# Mutating a minibinder against molybdopterin-guanine dinucleotide biosynthesis protein B

A tryptophan in a surface loop marks this site on molybdopterin-guanine dinucleotide biosynthesis protein B, with lysines, arginines and histidines around it. The starting binder was an 82-residue miniprotein. All structures and binding outcomes described here were computed, and none was tested by experiment.

Target sequence: MRVFGVTGWKNAGKTGLMERLVAEFTGRGVSVSTLKHAHHSFDVDPPGKDSRRHREAGARQAMLSSSNRWALMTELRGAQEPTLADLLARLDPVDLVLIEGWKRDRHPKVEAWRAETGHRLIAPGDPTIRAVAAKGDPGPLDRPLLDLDDTGAIADFIAAEVGL

Starting binder: GILRVRASMDKKVAEEILADLKKEYKDENVKFELVDEEDGAAIEIEAEDKKIIDEAMDDIYETVEIYAIFNPSIANVTESVD

Here is the predicted structure of the unmutated complex.
Amino acid sequence: MRVFGVTGWKNAGKTGLMERLVAEFTGRGVSVSTLKHAHHSFDVDPPGKDSRRHREAGARQAMLSSSNRWALMTELRGAQEPTLADLLARLDPVDLVLIEGWKRDRHPKVEAWRAETGHRLIAPGDPTIRAVAAKGDPGPLDRPLLDLDDTGAIADFIAAEVGL
Amino acid sequence: GILRVRASMDKKVAEEILADLKKEYKDENVKFELVDEEDGAAIEIEAEDKKIIDEAMDDIYETVEIYAIFNPSIANVTESVD
């Protein structure tokens, strides 16, 4: 299963690029799934929903299932967070998995970067970043420079990197 | 009621993150303040809405993870609540 990451500072365009890449690869007939890391607690079920009440009462896992989709929520309750590898192993097979987060993990990544944020590039400190997709001039770079707004070119780069 | 959380970290990192948070959340009902600590600093977050607290904390953790790429010794954020 091929994996590739989108990394970058807050407001650098990561989420927008992720969405555009999913649509682009899907439009090419490539099956795509995504992973996103959240550093803090989250709930996907609204307060008062039956699954939410079951989890709050102490259930280790709660499952919601319908004709359109299903979800499994697992409460760690202090147990070790699963690794990126553990989570990838739980996905059904697809042609490509796009990852947002796990910035310190070793999978290949593209950095989304926008000059207007005022942040320096991450890529100089991170050899797993294979290219920078930029809006504005990032200055000197020892890796491919792509246009952040050119989704097709970024997708071509990723496809070549992962052997699609 | 008012919820208050402290995120303790490296002082230089806290100063940079604080500026970004104030800009990002300028239209939200939330207050950010820098608090000096013995071995660093904390960002104190005050809001009525827990969702805003959680979002700001996620932003803090994600940003510190980037700084830790350049200096692994600053990877830690310590959270405390009142």

The binder faced the target mainly with its second helix, which ran from target His39 and His40, past Trp9 and Lys103, to Ile122 and Gly125. Each candidate was made from the parent, meaning the best design so far, and compared with it. All mutations were in the binder.

## Candidate 1: Glu62Met + Ile66Val

Glu62 formed salt bridges with target Lys14 and Lys103, while Ile66 lay against target Trp9, Lys103 and Ile122. With both replaced, predicted binding was weaker, and the parent was kept.

No reliable bound structure emerged. Methionine cannot pair with a lysine's charge, and valine fills less space than isoleucine, so either change could have been responsible.

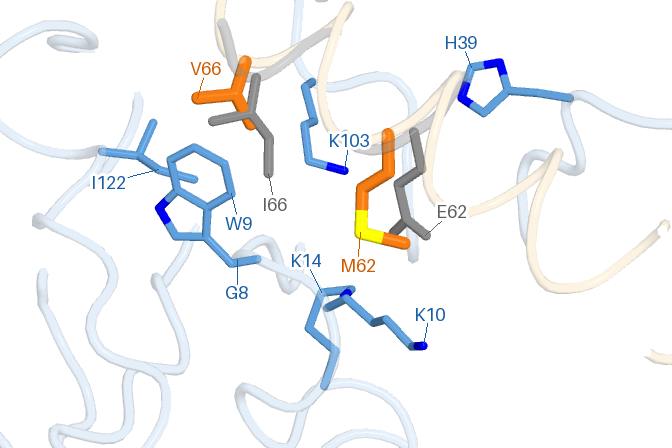
Glu62Met and Ile66Val, with old side chains in gray, new ones in orange, and target residues including Trp9, Lys14 and Lys103 in blue. These views use one predicted model apiece and draw its polar contacts as dashes; the text follows the consensus of the predictions, so the two can differ.

## Candidate 2: Asp20Ala + Asp59Val + Ile66Val + Glu79Met

Asp20 grazed target His119, Asp59 formed a salt bridge with target Lys10, and Glu79 hydrogen-bonded to target His40. Replacing them while shortening Ile66, beside target Trp9, made the modelled interaction far weaker.

The binder's placement was uncertain. Stripping acidic groups from a surface that faced a basic site plausibly added to any loss of packing.

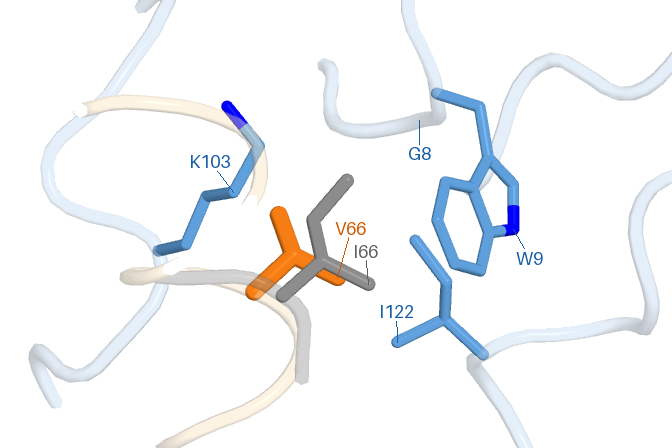
Ile66Val, overlaid on the parent's pose, with target Trp9, Lys103 and Ile122.

## Candidate 3: Glu24Thr + Asp59Trp

Glu24, in the first helix, touched target Lys10 and hydrogen-bonded to target Asn11, while Asp59 paired with the same lysine. These mutations were predicted to impair binding severely.

New contacts could not be assigned. Target Lys10 would have lost acidic neighbours, and the bulky tryptophan may have crowded its loop.

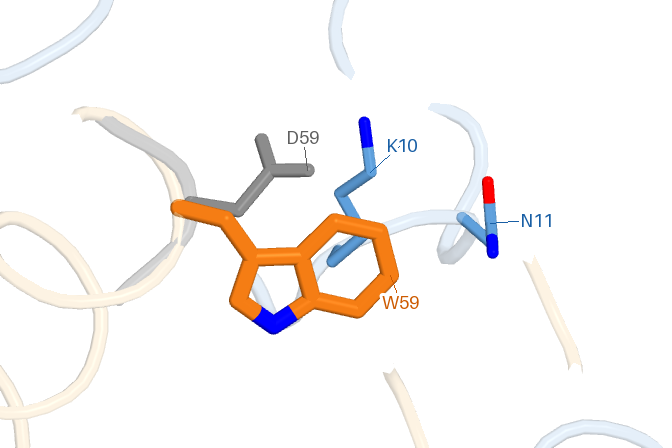
Asp59Trp, superimposed on the parent's pose, beside target Lys10 and Asn11.

## Candidate 4: Asp54Ile + Thr63Arg

Both original residues lay on the second helix, Asp54 just reaching target His40 and Ser41, and Thr63 brushing target Trp9. The modelled interaction got stronger, and this candidate became the parent.

Arg63 packed against target Trp9 and hydrogen-bonded to target His119, while binder Asp58 gained a hydrogen bond to target His40. Ile54 remained marginal. The longer reach at position 63 seemed the likelier explanation, although this pair did not isolate it.

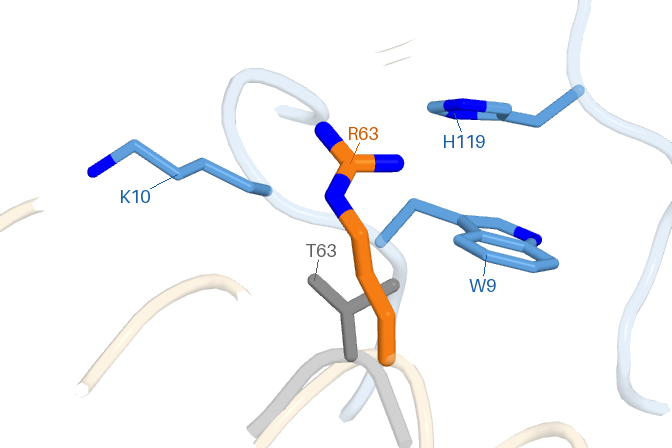
Thr63Arg with target Trp9, Lys10 and His119.

## Candidate 5: Ile54Leu + Glu65Ser + Ile69Val + Phe70Lys

Ile54 skimmed target His40, and Glu65 hydrogen-bonded to target His39 and the backbone of target Lys103. Farther along, Ile69 met target Gly125 and Asp126, and Phe70 covered target Arg120, Ile122 and Gly125. Predicted binding was much weaker.

The complex could not be modelled with confidence. Serine was probably too short for the glutamate's hydrogen bonds, and lysine may have been repelled by target Arg120.

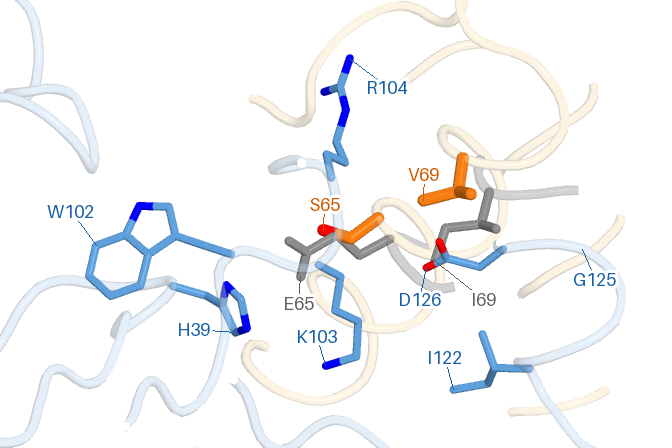
Glu65Ser and Ile69Val with target His39, Lys103, Gly125 and Asp126.

## Candidate 6: Arg63Asp + Phe70Gln

Arg63 contacted target Trp9 and His119, and Phe70 rested on target Arg120, Ile122 and Gly125. Exchanging them left predicted binding about the same, so the parent stayed.

Asp63 still lay against target Trp9, whereas Gln70 kept only target Gly125. Binder Glu62 shifted its packing from target Lys103 to His39, Met57 left target His40, and Glu65 lost its bond to target His39. The contacts did not explain why these losses cost so little, but neither the arginine nor the aromatic ring appeared essential.

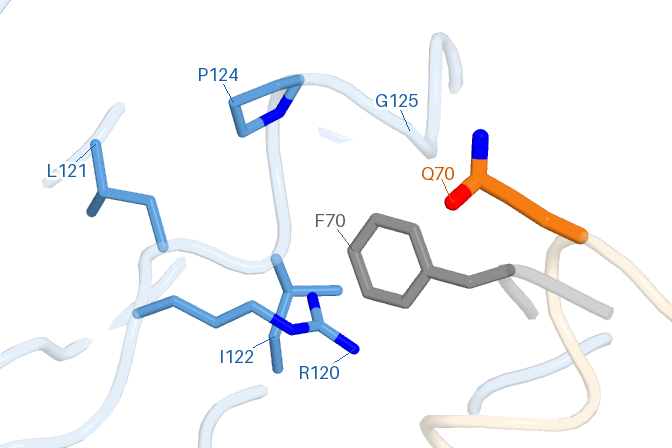
Phe70Gln near target Arg120, Ile122 and Gly125.

## Candidate 7: Ile66Gln + Ile69Tyr

Ile66 sat among target Trp9, Lys103 and Ile122, with Ile69 a helical turn away against target Gly125 and Asp126. The modelled interaction became far weaker.

Without a dependable structure, the cause could only be inferred. Glutamine would put a polar amide into largely nonpolar surroundings, and tyrosine may have been too large to lie against the target's backbone.

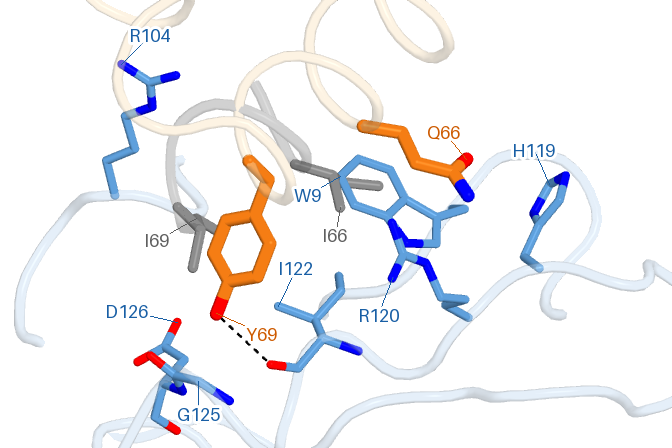
Ile66Gln and Ile69Tyr with target Trp9, Ile122, Gly125 and Asp126.

## Candidate 8: Asp58Ala + Ala75Ile

Asp58 hydrogen-bonded to the backbone and side chain of target His40, and Ala75, in a loop, lightly touched target Arg104. Predicted binding was essentially unchanged, and neither mutation was kept.

Ala58 packed against target His39 and His40, while Ile75 stayed peripheral. Binder Ile69 gained contact with target Ile122, but Glu79 lost its bond to target His40 and Glu62 its packing against target Lys103. New packing may have offset the lost hydrogen bonds.

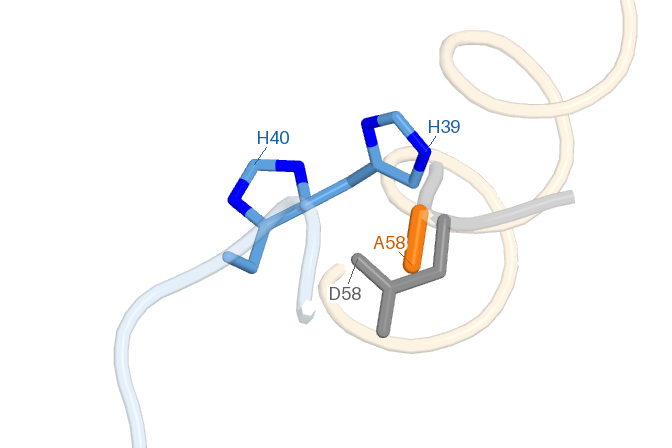
Asp58Ala beside target His39 and His40.

## Candidate 9: Tyr61Asn + Glu65Leu + Tyr67Trp + Ala68Trp

Tyr61 leaned on target His39 and His40, Glu65 bonded to target His39 and Lys103, Tyr67 touched target Trp9, and Ala68 met target Arg104. Together, the mutations were predicted to impair binding greatly.

No trustworthy arrangement was found. Leucine cannot reproduce glutamate's hydrogen bonds, asparagine offers less surface than tyrosine, and the tryptophans may not have fitted.

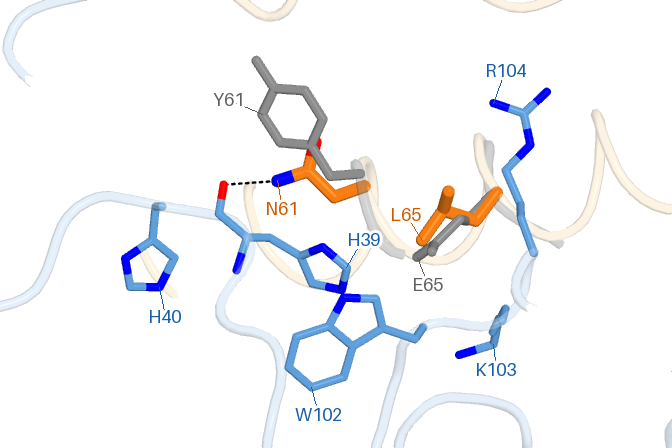
Tyr61Asn and Glu65Leu with target His39, His40 and Lys103.

## Candidate 10: Glu24Asp + Asp58Glu

One acid was shortened and another lengthened. Glu24 had contacted target Lys10 and Asn11, and Asp58 had bonded to target His40. Predicted binding was stronger, and both mutations were carried forward.

Glu58 hydrogen-bonded to target His39 and His40, including the His39 backbone, whereas Asp24 only grazed target His119. Binder Glu55 gained packing against target Lys10, although Arg63 lost its bond to target His119 and Tyr67 its packing against target Trp9. The extra methylene at position 58 probably helped the carboxylate reach along the histidine loop, but neither mutation was tried alone.

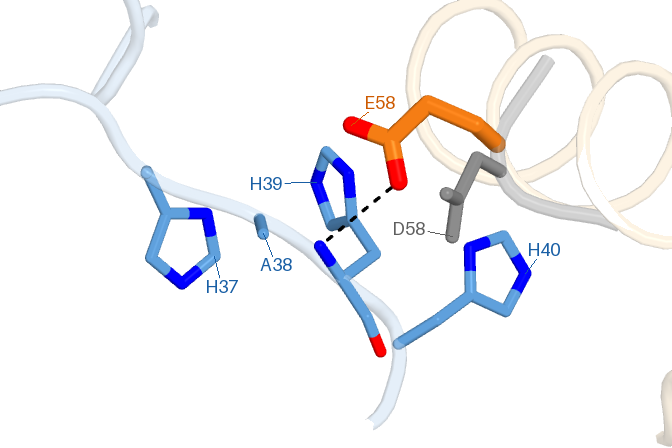
Asp58Glu with target His37, Ala38, His39 and His40.

## Candidate 11: Asn29Asp + Ile54Asp

Asn29 lay in a loop with no lasting target contact, and Ile54 was at the fringe of target His40. The modelled interaction stayed much as it was, and the parent was retained.

Neither aspartate engaged the target more than its predecessor had. This suggested that Ile54 had contributed little in candidate 4.

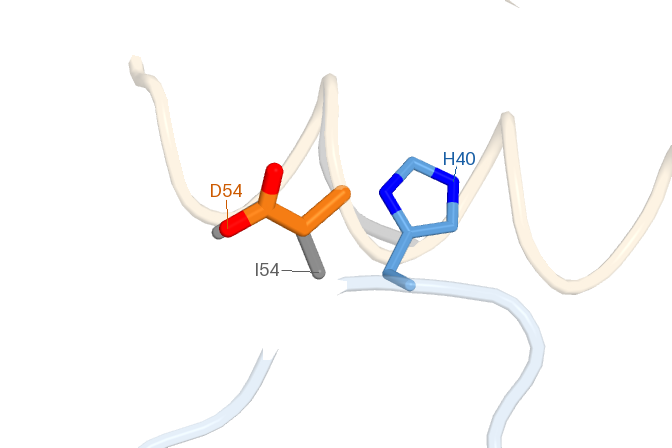
Ile54Asp next to target His40.

## Candidate 12: Asp36Glu + Tyr61Arg + Ile66Glu + Ser80Glu

Asp36 and Ser80 occupied strands and made no persistent target contact. Tyr61 rested on target His39, and Ile66 on target Trp9, Lys103 and Ile122. For this candidate, predicted binding was far weaker.

Its binding mode was unresolved. Burying a charge at position 66 was a likely penalty, and Arg61 may have been poorly suited to an already basic site.

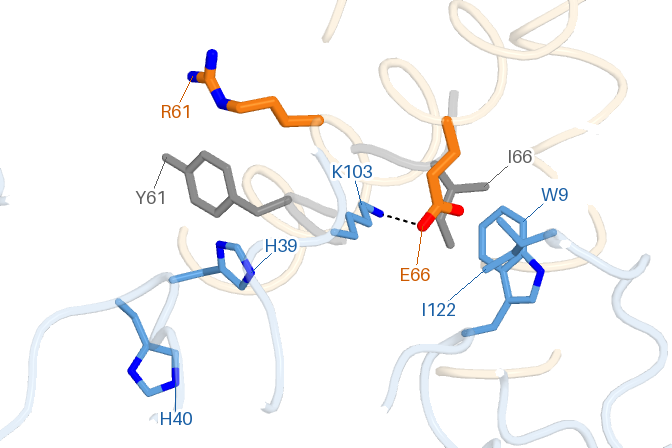
Tyr61Arg and Ile66Glu with target Trp9, His39, Lys103 and Ile122.

## Candidate 13: Tyr61Phe + Glu65Pro

Both original residues touched target His39, with Glu65 also hydrogen-bonding to it and lying against target Lys103. The modelled interaction got much weaker.

There was no reliable complex to inspect. Phenylalanine preserved the aromatic ring, so suspicion fell mainly on proline, which removes the carboxylate and tends to disrupt a helix.

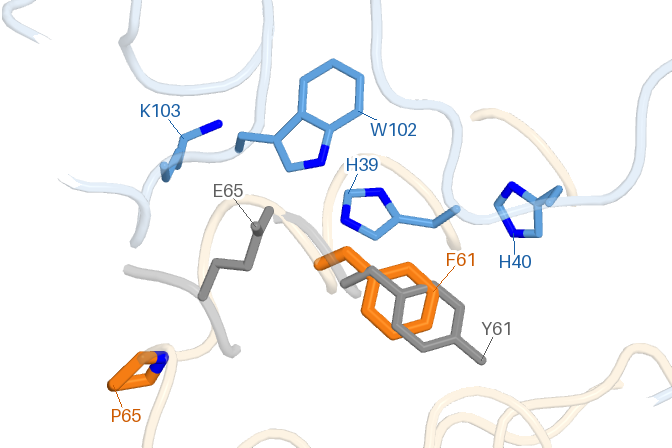
Tyr61Phe and Glu65Pro, placed on the parent's pose, with target His39, His40 and Lys103.

## Candidate 14: Ile54Asp + Arg63His + Asn71Asp + Ile74Val

In this parent, Ile54 made only glancing contact with target His40, as did Arg63 with target Trp9 and His119. The loop residues Asn71 and Ile74 had no stable target partners. The combination was predicted to improve binding and became the parent.

His63 packed against target Trp9 and Lys10, and Asp54 against target His40, while the loop positions remained unengaged. Binder Asp20 gained a hydrogen bond to target His119, Asp24 one to target Asn11, and Asp59 a salt bridge with target Lys10. In exchange, Glu55 left that lysine and Glu58 lost its packing against target His40. The compact histidine may have seated the binder better against the tryptophan loop, though its effect was not isolated.

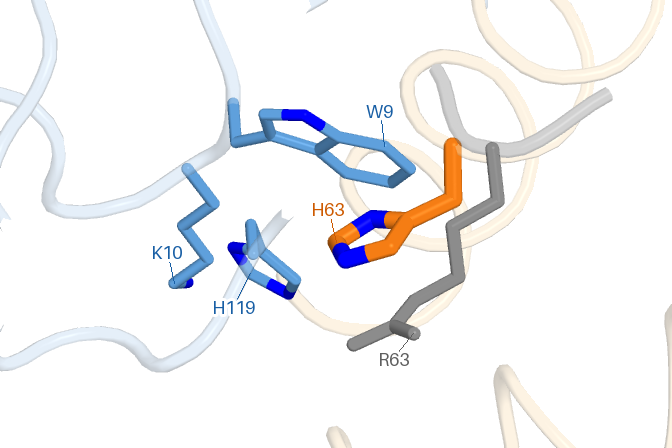
Arg63His with target Trp9, Lys10 and His119.

## Candidate 15: His63Arg + Tyr67Val

His63 and Tyr67 both lay against target Trp9, and His63 also reached target Lys10. Replacing them was predicted to impair binding, so the parent was kept.

Arg63 touched target Trp9 and bonded to target His119, but Val67 made no consistent contact. Binder Asp20 and Asp24 lost their hydrogen bonds, and Tyr61 lost contact with target His40. The two rings may together have helped to position the binder.

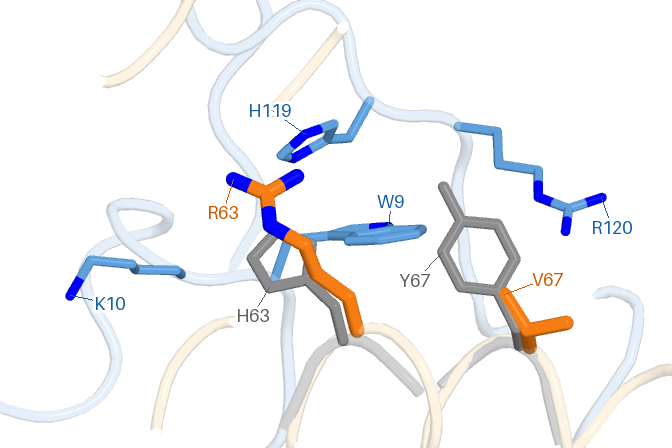
His63Arg and Tyr67Val with target Trp9, Lys10, His119 and Arg120.

## Candidate 16: Asp24Phe + Glu65Arg + Ile66Val + Tyr67Ile

Asp24 bonded to target Asn11, and Glu65 engaged target His39, Lys103 and Arg104. Ile66 and Tyr67 both met target Trp9. Predicted binding was far weaker after these mutations.

The binder could not be placed with any certainty. Reversing the charge at position 65 probably caused repulsion from target Lys103 and Arg104, while the smaller side chains may have loosened packing around the tryptophan.

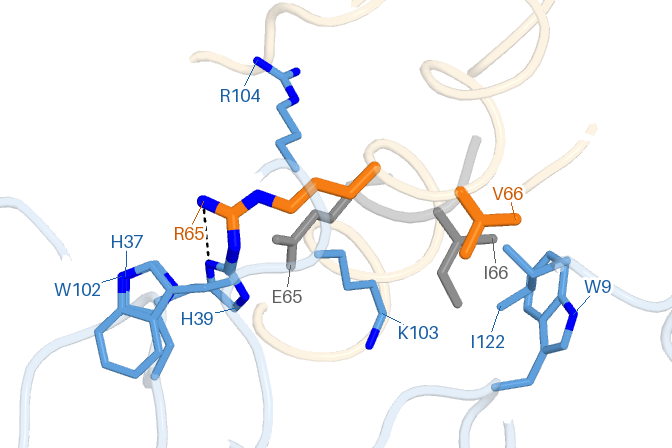
Glu65Arg and Ile66Val with target Trp9, His39, Lys103, Arg104 and Ile122.

## The best design: Glu24Asp + Asp58Glu + Thr63His + Asn71Asp + Ile74Val

Candidate 14 ranked highest, with a confidently modelled interface and far stronger predicted binding than the starting binder. Position 54 had returned to its original aspartate.

Final binder: GILRVRASMDKKVAEEILADLKKDYKDENVKFELVDEEDGAAIEIEAEDKKIIDEAMEDIYEHVEIYAIFDPSVANVTESVD

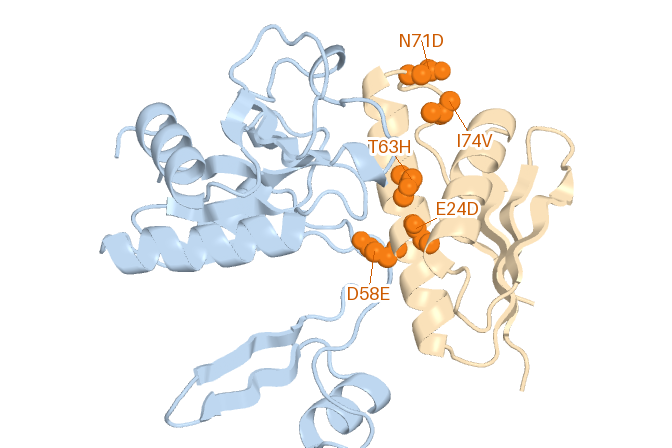
The whole final complex, with the target in pale blue, the binder in pale orange, and side chains that differ from the start as orange spheres.

## What this target wants from a binder

The predictions favored a helix with a nonpolar patch bordered by acids. At its centre, Ile66 fitted against target Trp9, Lys103 and Ile122, and Glu65 bonded to target His39 and the Lys103 backbone. Glu62 paired with target Lys14 and Lys103, and Asp59 with target Lys10. Every candidate that altered one of these binder residues had weaker predicted binding, as did those altering Tyr61, Tyr67 or Ile69, although none of them was mutated alone.

Around that centre, the favored combination had glutamate at position 58 reaching the target's His39 loop, rings at 63 and 67 against target Trp9, and aspartates at 20 and 24 bonding to target His119 and Asn11. Binder positions 54 and 75 appeared tolerant, and position 70 accepted glutamine in one combination.

The predictions argued against removing the acids that paired with the target's lysines, making position 66 smaller or polar, and placing a positive charge or a proline at position 65.